Engineer: The target is the putative DNA-binding transcriptional regulator AlpA from Hyphomicrobiales, possibly just one domain of it: MNYHPELPASGFVTPQWVKRRYSISNSTMYSWLAQDYLPKTYRVGPRAVRFRVEDIREFEAKLLSAGKEG

The starting binder is a nanobody: QVQLQQSGGGLVQAGGSLRLSCAASGRTDSVNVVGWFRQAPGKEREFVGGILLFSSSSTYADSVRGRFTISRDDAKATVYLQMNSLKPEDTAVYYCATVEGLPRLGKIEEYDIWGQGTQVTVSS

The two are predicted to dock like this:
């Protein structure tokens, strides 16, 4: 699937990566952040934020675990 | 917006197999998940299985684990539910569902776009 960039093994990803991974607009992404629907961001400059890869990994794993013994 | 059109289903003897289809149309590039649910007469709609399209990871309810498999055909914007080793208790109306968002796969209340439903009847 060429629409969904792969999650790196470690480090950080940009807001652009998140928007591409989940196919969402900038306004949607920030709306979800305001609702705590996405993992928190880390400030890396005056107008630059990033997402920790391990936080993204944990977030995506929680989406799967909601379907336990059903 | 996104619409889901279901096909497949029907009557099959116990031990048999069926494949259900869930074809998405409209803004299909905004679809991140597909969940499969079923509702037997007199029961609540329950989770069967689901897939995260951005990672191709899937999960299943315990009652169908090992017998049902979700697959996809991105060129057709279609997700399939392959149902093997069918039992009479699998008899239900099956629904596929999605949302513009990132639902927890088994949380029915987080889905707001639903297919029309497909009857599956498993005779003994």
């Amino acid at each position: 699937m060429n629409y969904h960039p792969e999650l790196p093994a470690s480090g950080f990803v940009t807001p652009q990566w998140v928007k591409r991974r989940y196919s969402i607009s900038n306004s949607t992404m920030y709306s979800w952040l305001a609702q705590d629907y996405l993992p928190k961001t880390y400030r890396v400059g005056p107008r630059a934020v990033r997402f920790r890869v391990e936080d993204i990994r944990e977030f995506e794993a929680k989406l799967l675990s909601a379907g336990k013994e059903g | 917006q996104v619409q889901l059109q279901q096909s497949g289903g029907g009557l099959v003897q116990a031990g048999g197999s069926l494949r259900l289809s869930c074809a998405a149309s409209g803004r299909t590039d905004s679809v991140n998940v597909v969940g499969w649910f079923r509702q037997a007469p007199g029961k609540e709609r329950e989770f069967v299985g689901g897939i995260l399209l951005f990672s191709s990871s899937s999960t299943y309810a315990d009652s169908v684990r090992g017998r049902f498999t979700i697959s996809r055909d991105d060129a057709k914007a279609t997700v399939y539910l392959q149902m093997n080793s069918l039992k009479p208790e699998d008899t239900a109306v099956y629904y596929c569902a999605t949302v513009e968002g990132l639902p927890r796969l088994g949380k029915i209340e987080e889905y707001d776009i639903w297919g029309q439903g497909t009857q599956v009847t498993v005779s003994s």

Where does it sit?

Analyst: Against the target's helical residues R21, Y22, W32, F59, E60, L63 and L64 and nearby loops, using all three CDRs. Numbering is sequential along each chain, not an antibody scheme. Changes are always in the binder, and the residues they touch are the target's. Every structure and outcome here is a computed prediction, not an observation.

Engineer: N32 in CDR1 hydrogen-bonds to Y22's backbone. In CDR3, L102 lies against Y22, W32, Y37 and F59, and L105 makes a backbone bond with L63. Say whether N32R, L102R and L105Y raise binding.

Analyst: They don't; they lower predicted binding. The pose shifts, R102 leaves Y22 and F59, and Y105 lacks the bond to L63. That aromatic patch probably suits leucine better than a charged side chain.

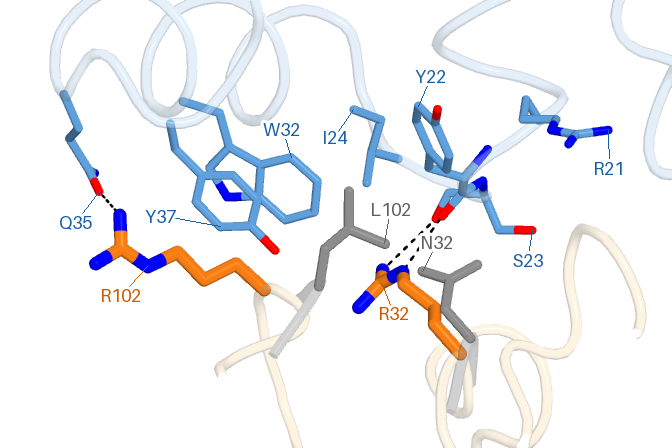
L102R and N32R near target Y22, S23, W32 and Y37, with old side chains gray, new ones orange and target residues blue. Throughout, dashed lines are the polar contacts of just the one model drawn; some don't hold up in repeat predictions, and the text doesn't count them.

Engineer: Is binding diminished with S58A, L105F and K107S? S58 in CDR2 grazes L64, L105 bonds to L63, and K107 has no steady partner.

Analyst: Yes, the prediction is diminished. The L63 bond goes again, along with binder R104's packing there. A ring at 105 may displace the backbone.

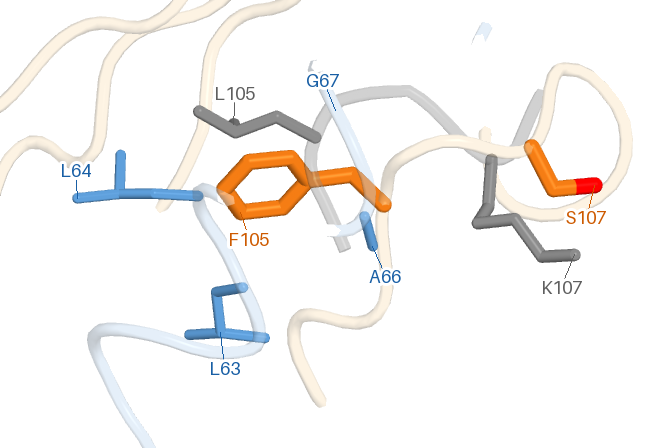
L105F and K107S with target L63, L64, A66 and G67.

Engineer: D29's backbone bonds to S23, F54 nestles among H4, R21, Y22 and E60, and L53 and S58 only brush the target. Can you tell me whether D29L, L53I, F54Y and S58M damage the interface?

Analyst: Yes, predicted binding suffers badly. Y54 keeps the same neighbors, but the S23 bond disappears and binder L52 comes off L63. No single culprit stands out.

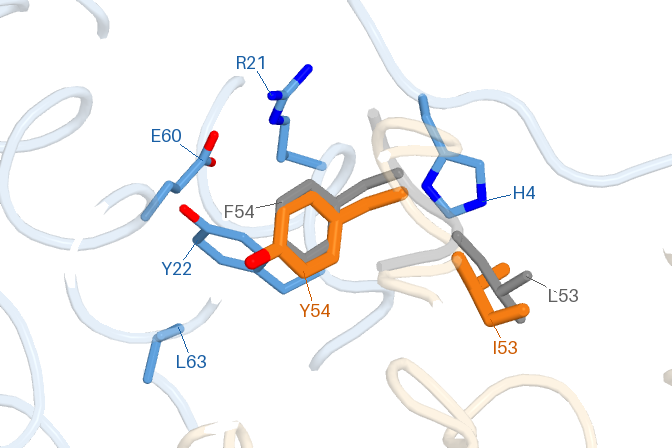
F54Y and L53I with target H4, R21, Y22 and E60.

Engineer: S55 grazes R21, S57 rests on L64, and G106 skims A66 and G67. Say whether S55E, S57L and G106P raise binding.

Analyst: They don't; predicted binding falls steeply, with no reliable pose to inspect. Proline may restrict CDR3 where glycine lets it bend.

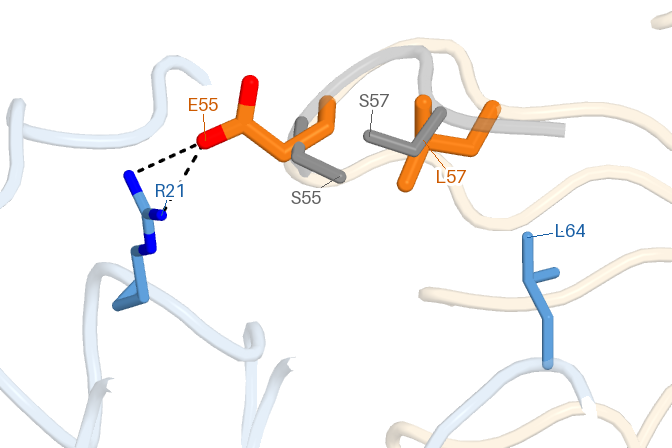
S55E and S57L with target R21 and L64.

Engineer: S30 lightly touches S23, G101 does the same to W32 and Y37, and G106 sits near A66. Is binding diminished with S30G, G101R and G106A?

Analyst: No; it is predicted to be enhanced, making this the running best. G30 takes over the S23 backbone bond from D29, R101 lies on W32 and Y37, and A106 meets A66. Binder T59 also bonds to L64's backbone. Arginine stacks well on aromatic rings, which may help, though the credit is shared.

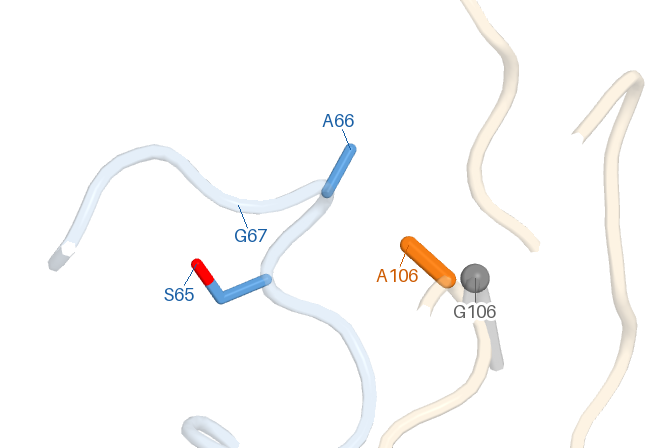
G106A with target S65, A66 and G67.

Engineer: S57 and T59 rest on L64, L102 on Y22, W32, F59 and L63, and L105 bonds to L63. Would S57W, T59Y, L102Y and L105H damage the interface?

Analyst: Yes, modelled binding suffers severely, and no convincing pose emerges. Putting rings at these close contacts probably crowds them.

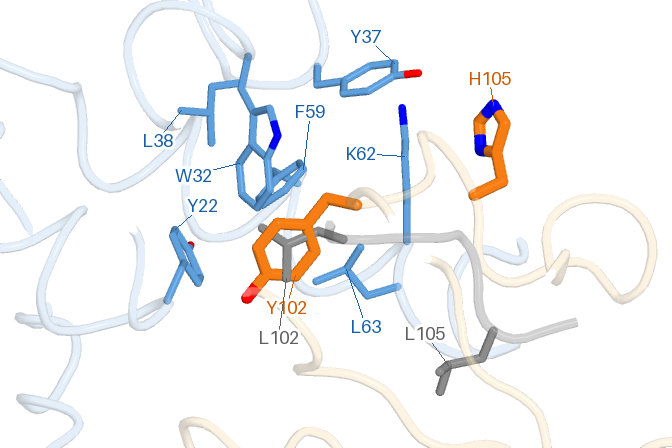
L102Y and L105H with target Y22, W32, F59 and L63.

Engineer: S56 has no steady partner, S58 grazes L64, and P103 grazes L63. Say whether S56T, S58T and P103V raise binding.

Analyst: They do in the prediction, and this becomes the running best. The contacts don't explain it: none is gained, and binder A106 stops packing against A66. The β-branched side chains might favor a useful loop shape.

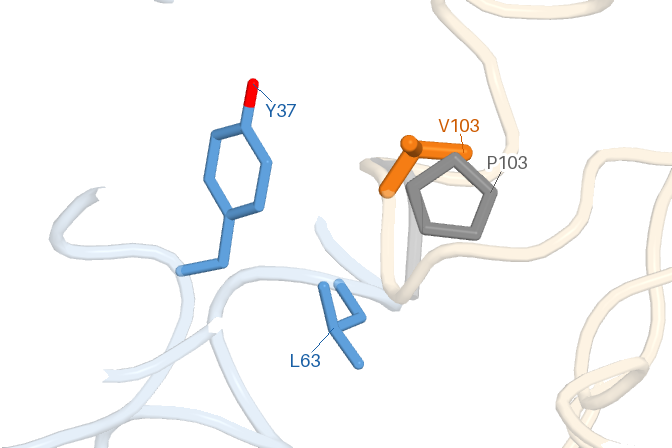
P103V with target Y37 and L63.

Engineer: E100 brushes W32, R101 lies on Y37, V103 brushes L63, and K107 is free. Is binding diminished with E100D, R101G, V103A and K107R?

Analyst: Yes, computed binding is diminished, although R107 reaches E69 and binder L102 regains Y37. Losing arginine's cover of that ring may outweigh the gains.

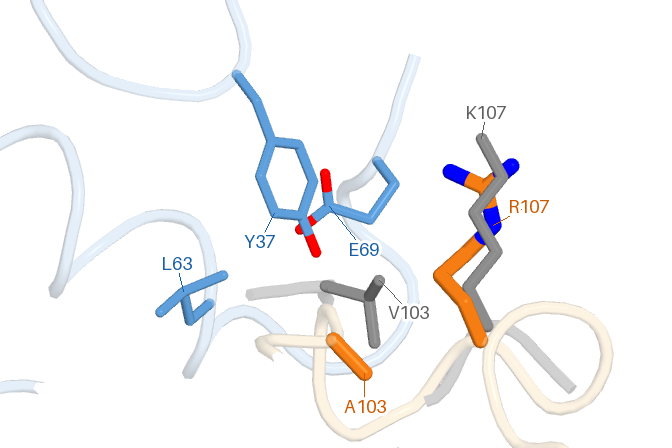
K107R and V103A with target Y37, L63 and E69.

Engineer: T59 bonds to L64, R101 covers Y37, R104 skims the tail from K62 to G70, and L105 bonds to L63. Can you tell me whether T59I, R101N, R104K and L105Y damage the interface?

Analyst: Yes, predicted binding suffers greatly, and the pose is uncertain. Isoleucine has no hydroxyl to offer L64, and a ring at 105 is again a suspect.

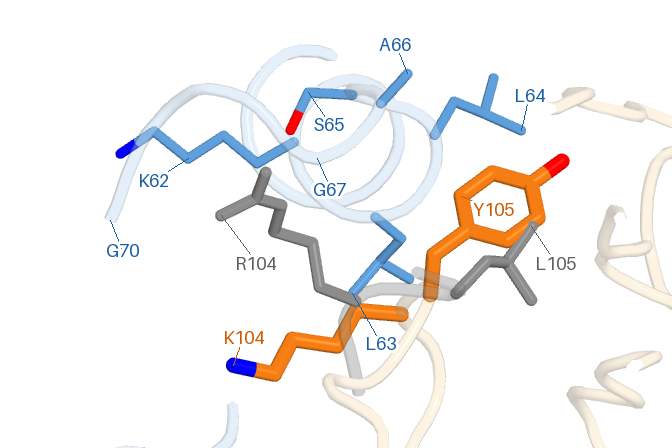
R104K and L105Y laid onto the earlier design's pose, with target K62 through G67 and G70.

Engineer: N32 bonds to Y22, L52 spans L63 and L64, L53 grazes H4, and S55 grazes R21. Say whether N32S, L52V, L53I and S55P raise binding.

Analyst: They don't; they sharply lower predicted binding. P55 meets R21 and Y22, but S32 loses Y22, V52 keeps only L63, and binder G30 lets go of S23. Serine and valine are probably too short here.

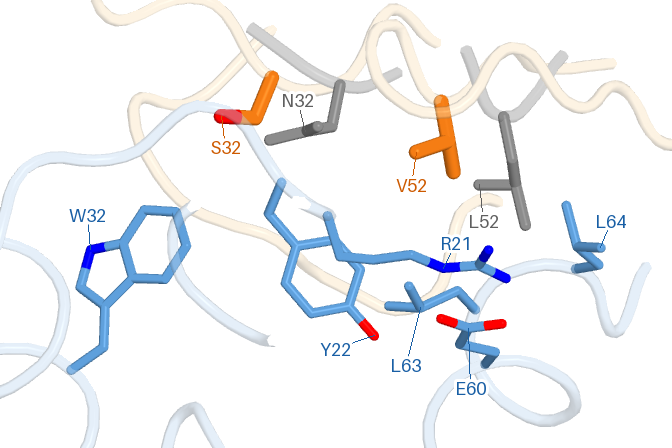
L52V and N32S with target Y22, W32, L63 and L64.

Engineer: Is binding diminished with L53I, S55Y and R104L? The old residues lightly touch H4, R21 and the tail, respectively.

Analyst: Yes, greatly diminished in the model. Y55 leans on R21, but L104 brushes only K62 and L63, and binder T59 loses L64. Leucine may suit the polar tail poorly.

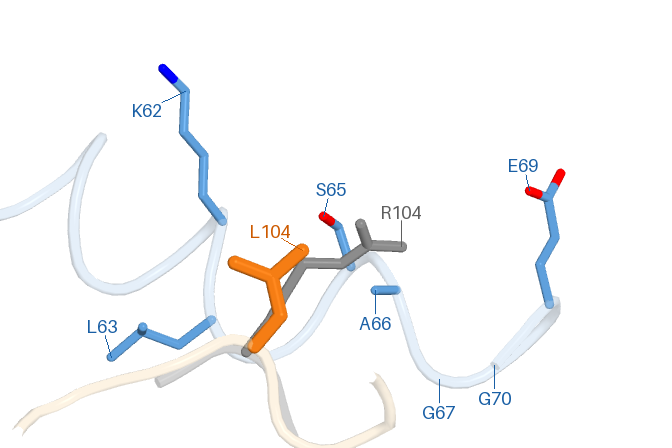
R104L with target K62, L63, E69 and G70.

Engineer: T59 holds L64, R101 covers Y37, and R104 skims the tail. Would T59N, R101Y and R104D damage the interface?

Analyst: Yes, binding is expected to suffer. N59 keeps the hydrogen bond without the packing, Y101 covers W32 and Y37, and D104 meets A66. Threonine's methyl group or the arginines' charge may be missed.

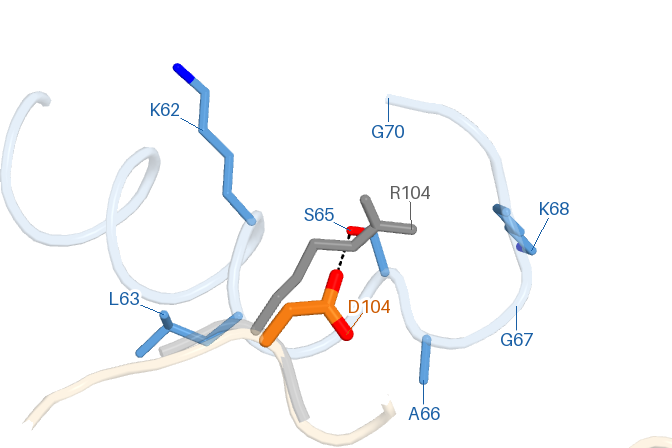
R104D with target K62, L63, A66 and K68.

Engineer: L52 and S57 contact L64, and L102 sits among Y22, W32, F59 and L63. Say whether L52V, S57Y and L102W raise binding.

Analyst: They don't; predicted binding drops a long way. W102 adds E60 and binder D29 bonds to S25, but V52 and T59 lose L64, and L105 loses its L63 bond. The larger rings may wedge the binder off that helix.

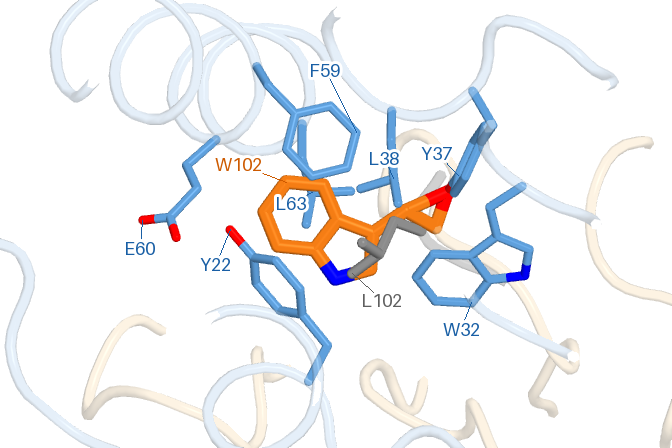
L102W with target Y22, W32, F59, E60 and L63.

Engineer: L52 spans L63 and L64, S55 grazes R21, and T58 grazes L64. Is binding diminished with L52K, S55V and T58S?

Analyst: Yes, heavily in the prediction, with no dependable pose. Burying lysine's charge against two leucines is a plausible cause.

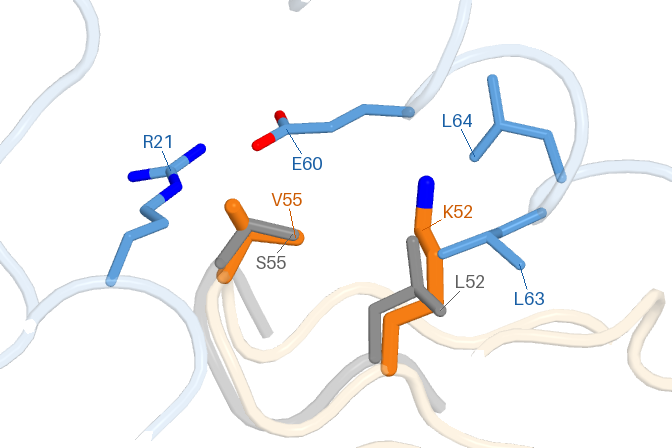
L52K and S55V with target R21, E60, L63 and L64.

Engineer: L53 brushes H4, L102 fills the aromatic patch, and R104 skims the tail. Can you tell me whether L53F, L102G and R104K damage the interface?

Analyst: Yes, modelled binding suffers badly, and the placement is unclear. Glycine would leave that hydrophobic patch unfilled, perhaps the main cost.

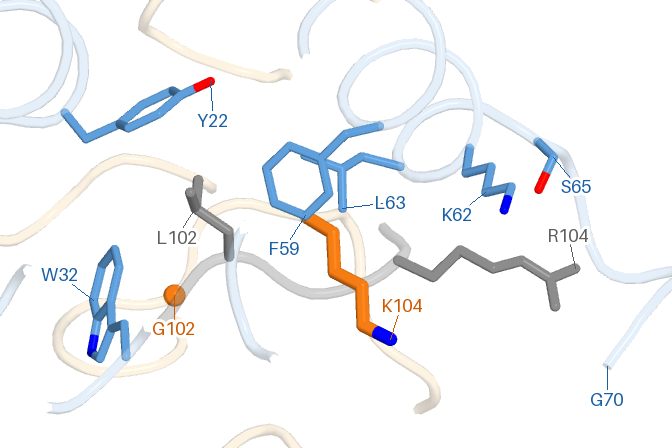
R104K and L102G laid onto the earlier design's pose, with target Y22, W32, F59, K62 and L63.

Engineer: V31 and V33 have no steady partners, S55 grazes R21, and S57 rests on L64. Say whether V31I, V33I, S55D and S57R raise binding.

Analyst: They do in the prediction, giving a new running best. D55 forms a salt bridge with R21, and R57 forms one with E60 while still lying on L64. Each also sits near a like charge, so they may work as a pair. The isoleucines make no steady contact, though an indirect effect is possible.

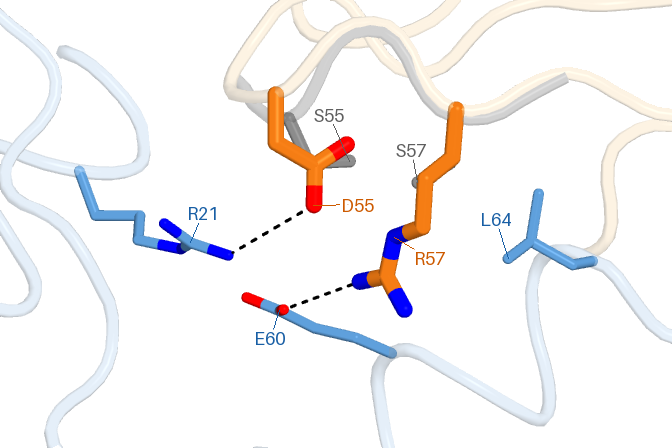
S57R and S55D with target R21, E60 and L64.

Engineer: F54 sits among H4, R21, Y22 and E60, D55 pairs with R21, E100 brushes W32, and V103 brushes L63. Is binding diminished with F54T, D55S, E100G and V103I?

Analyst: Yes, predicted binding is much diminished. T54 no longer reaches E60, and both salt bridges vanish even though binder R57 is unchanged. That fits a network that depends on D55, F54 or both.

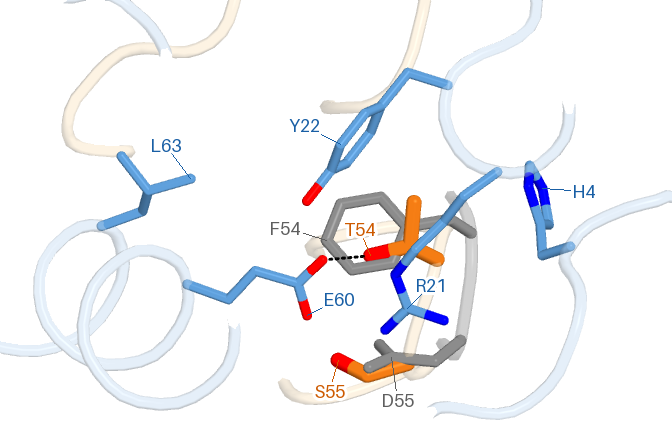
F54T and D55S with target H4, R21, Y22 and E60.

Engineer: Which design is best overall?

Analyst: The one carrying S30G, V31I, V33I, S55D, S56T, S57R, S58T, G101R, P103V and G106A. Its modelled interface is confident, and its predicted binding is far better than the start's: QVQLQQSGGGLVQAGGSLRLSCAASGRTDGINIVGWFRQAPGKEREFVGGILLFDTRTTYADSVRGRFTISRDDAKATVYLQMNSLKPEDTAVYYCATVERLVRLAKIEEYDIWGQGTQVTVSS

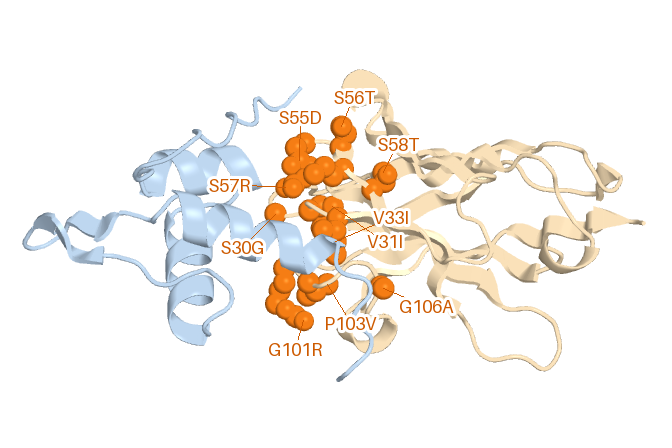
The final complex, target pale blue and binder pale orange, with side chains that differ from the start as orange spheres.

Engineer: So what does this target want from a binder?

Analyst: The predictions favor a closely fitted hydrophobic center: binder L102 against Y22, W32, F59 and L63, L52 across L63 and L64, and F54 beside H4, R21, Y22 and E60. Around it they favor hydrogen bonds to the target's backbone, from G30 to S23, N32 to Y22, T59 to L64 and L105 to L63. At the edges they favor D55 and R57 opposite R21 and E60, and arginines at 101 and 104 for Y37 and the tail.

They disfavor shrinking or charging the leucines at 52 and 102, and adding rings at 57, 102 or 105. Extra contacts elsewhere often fail to make up for a looser hold on L63 and L64. Since changes always come in groups, each single-position preference remains an inference.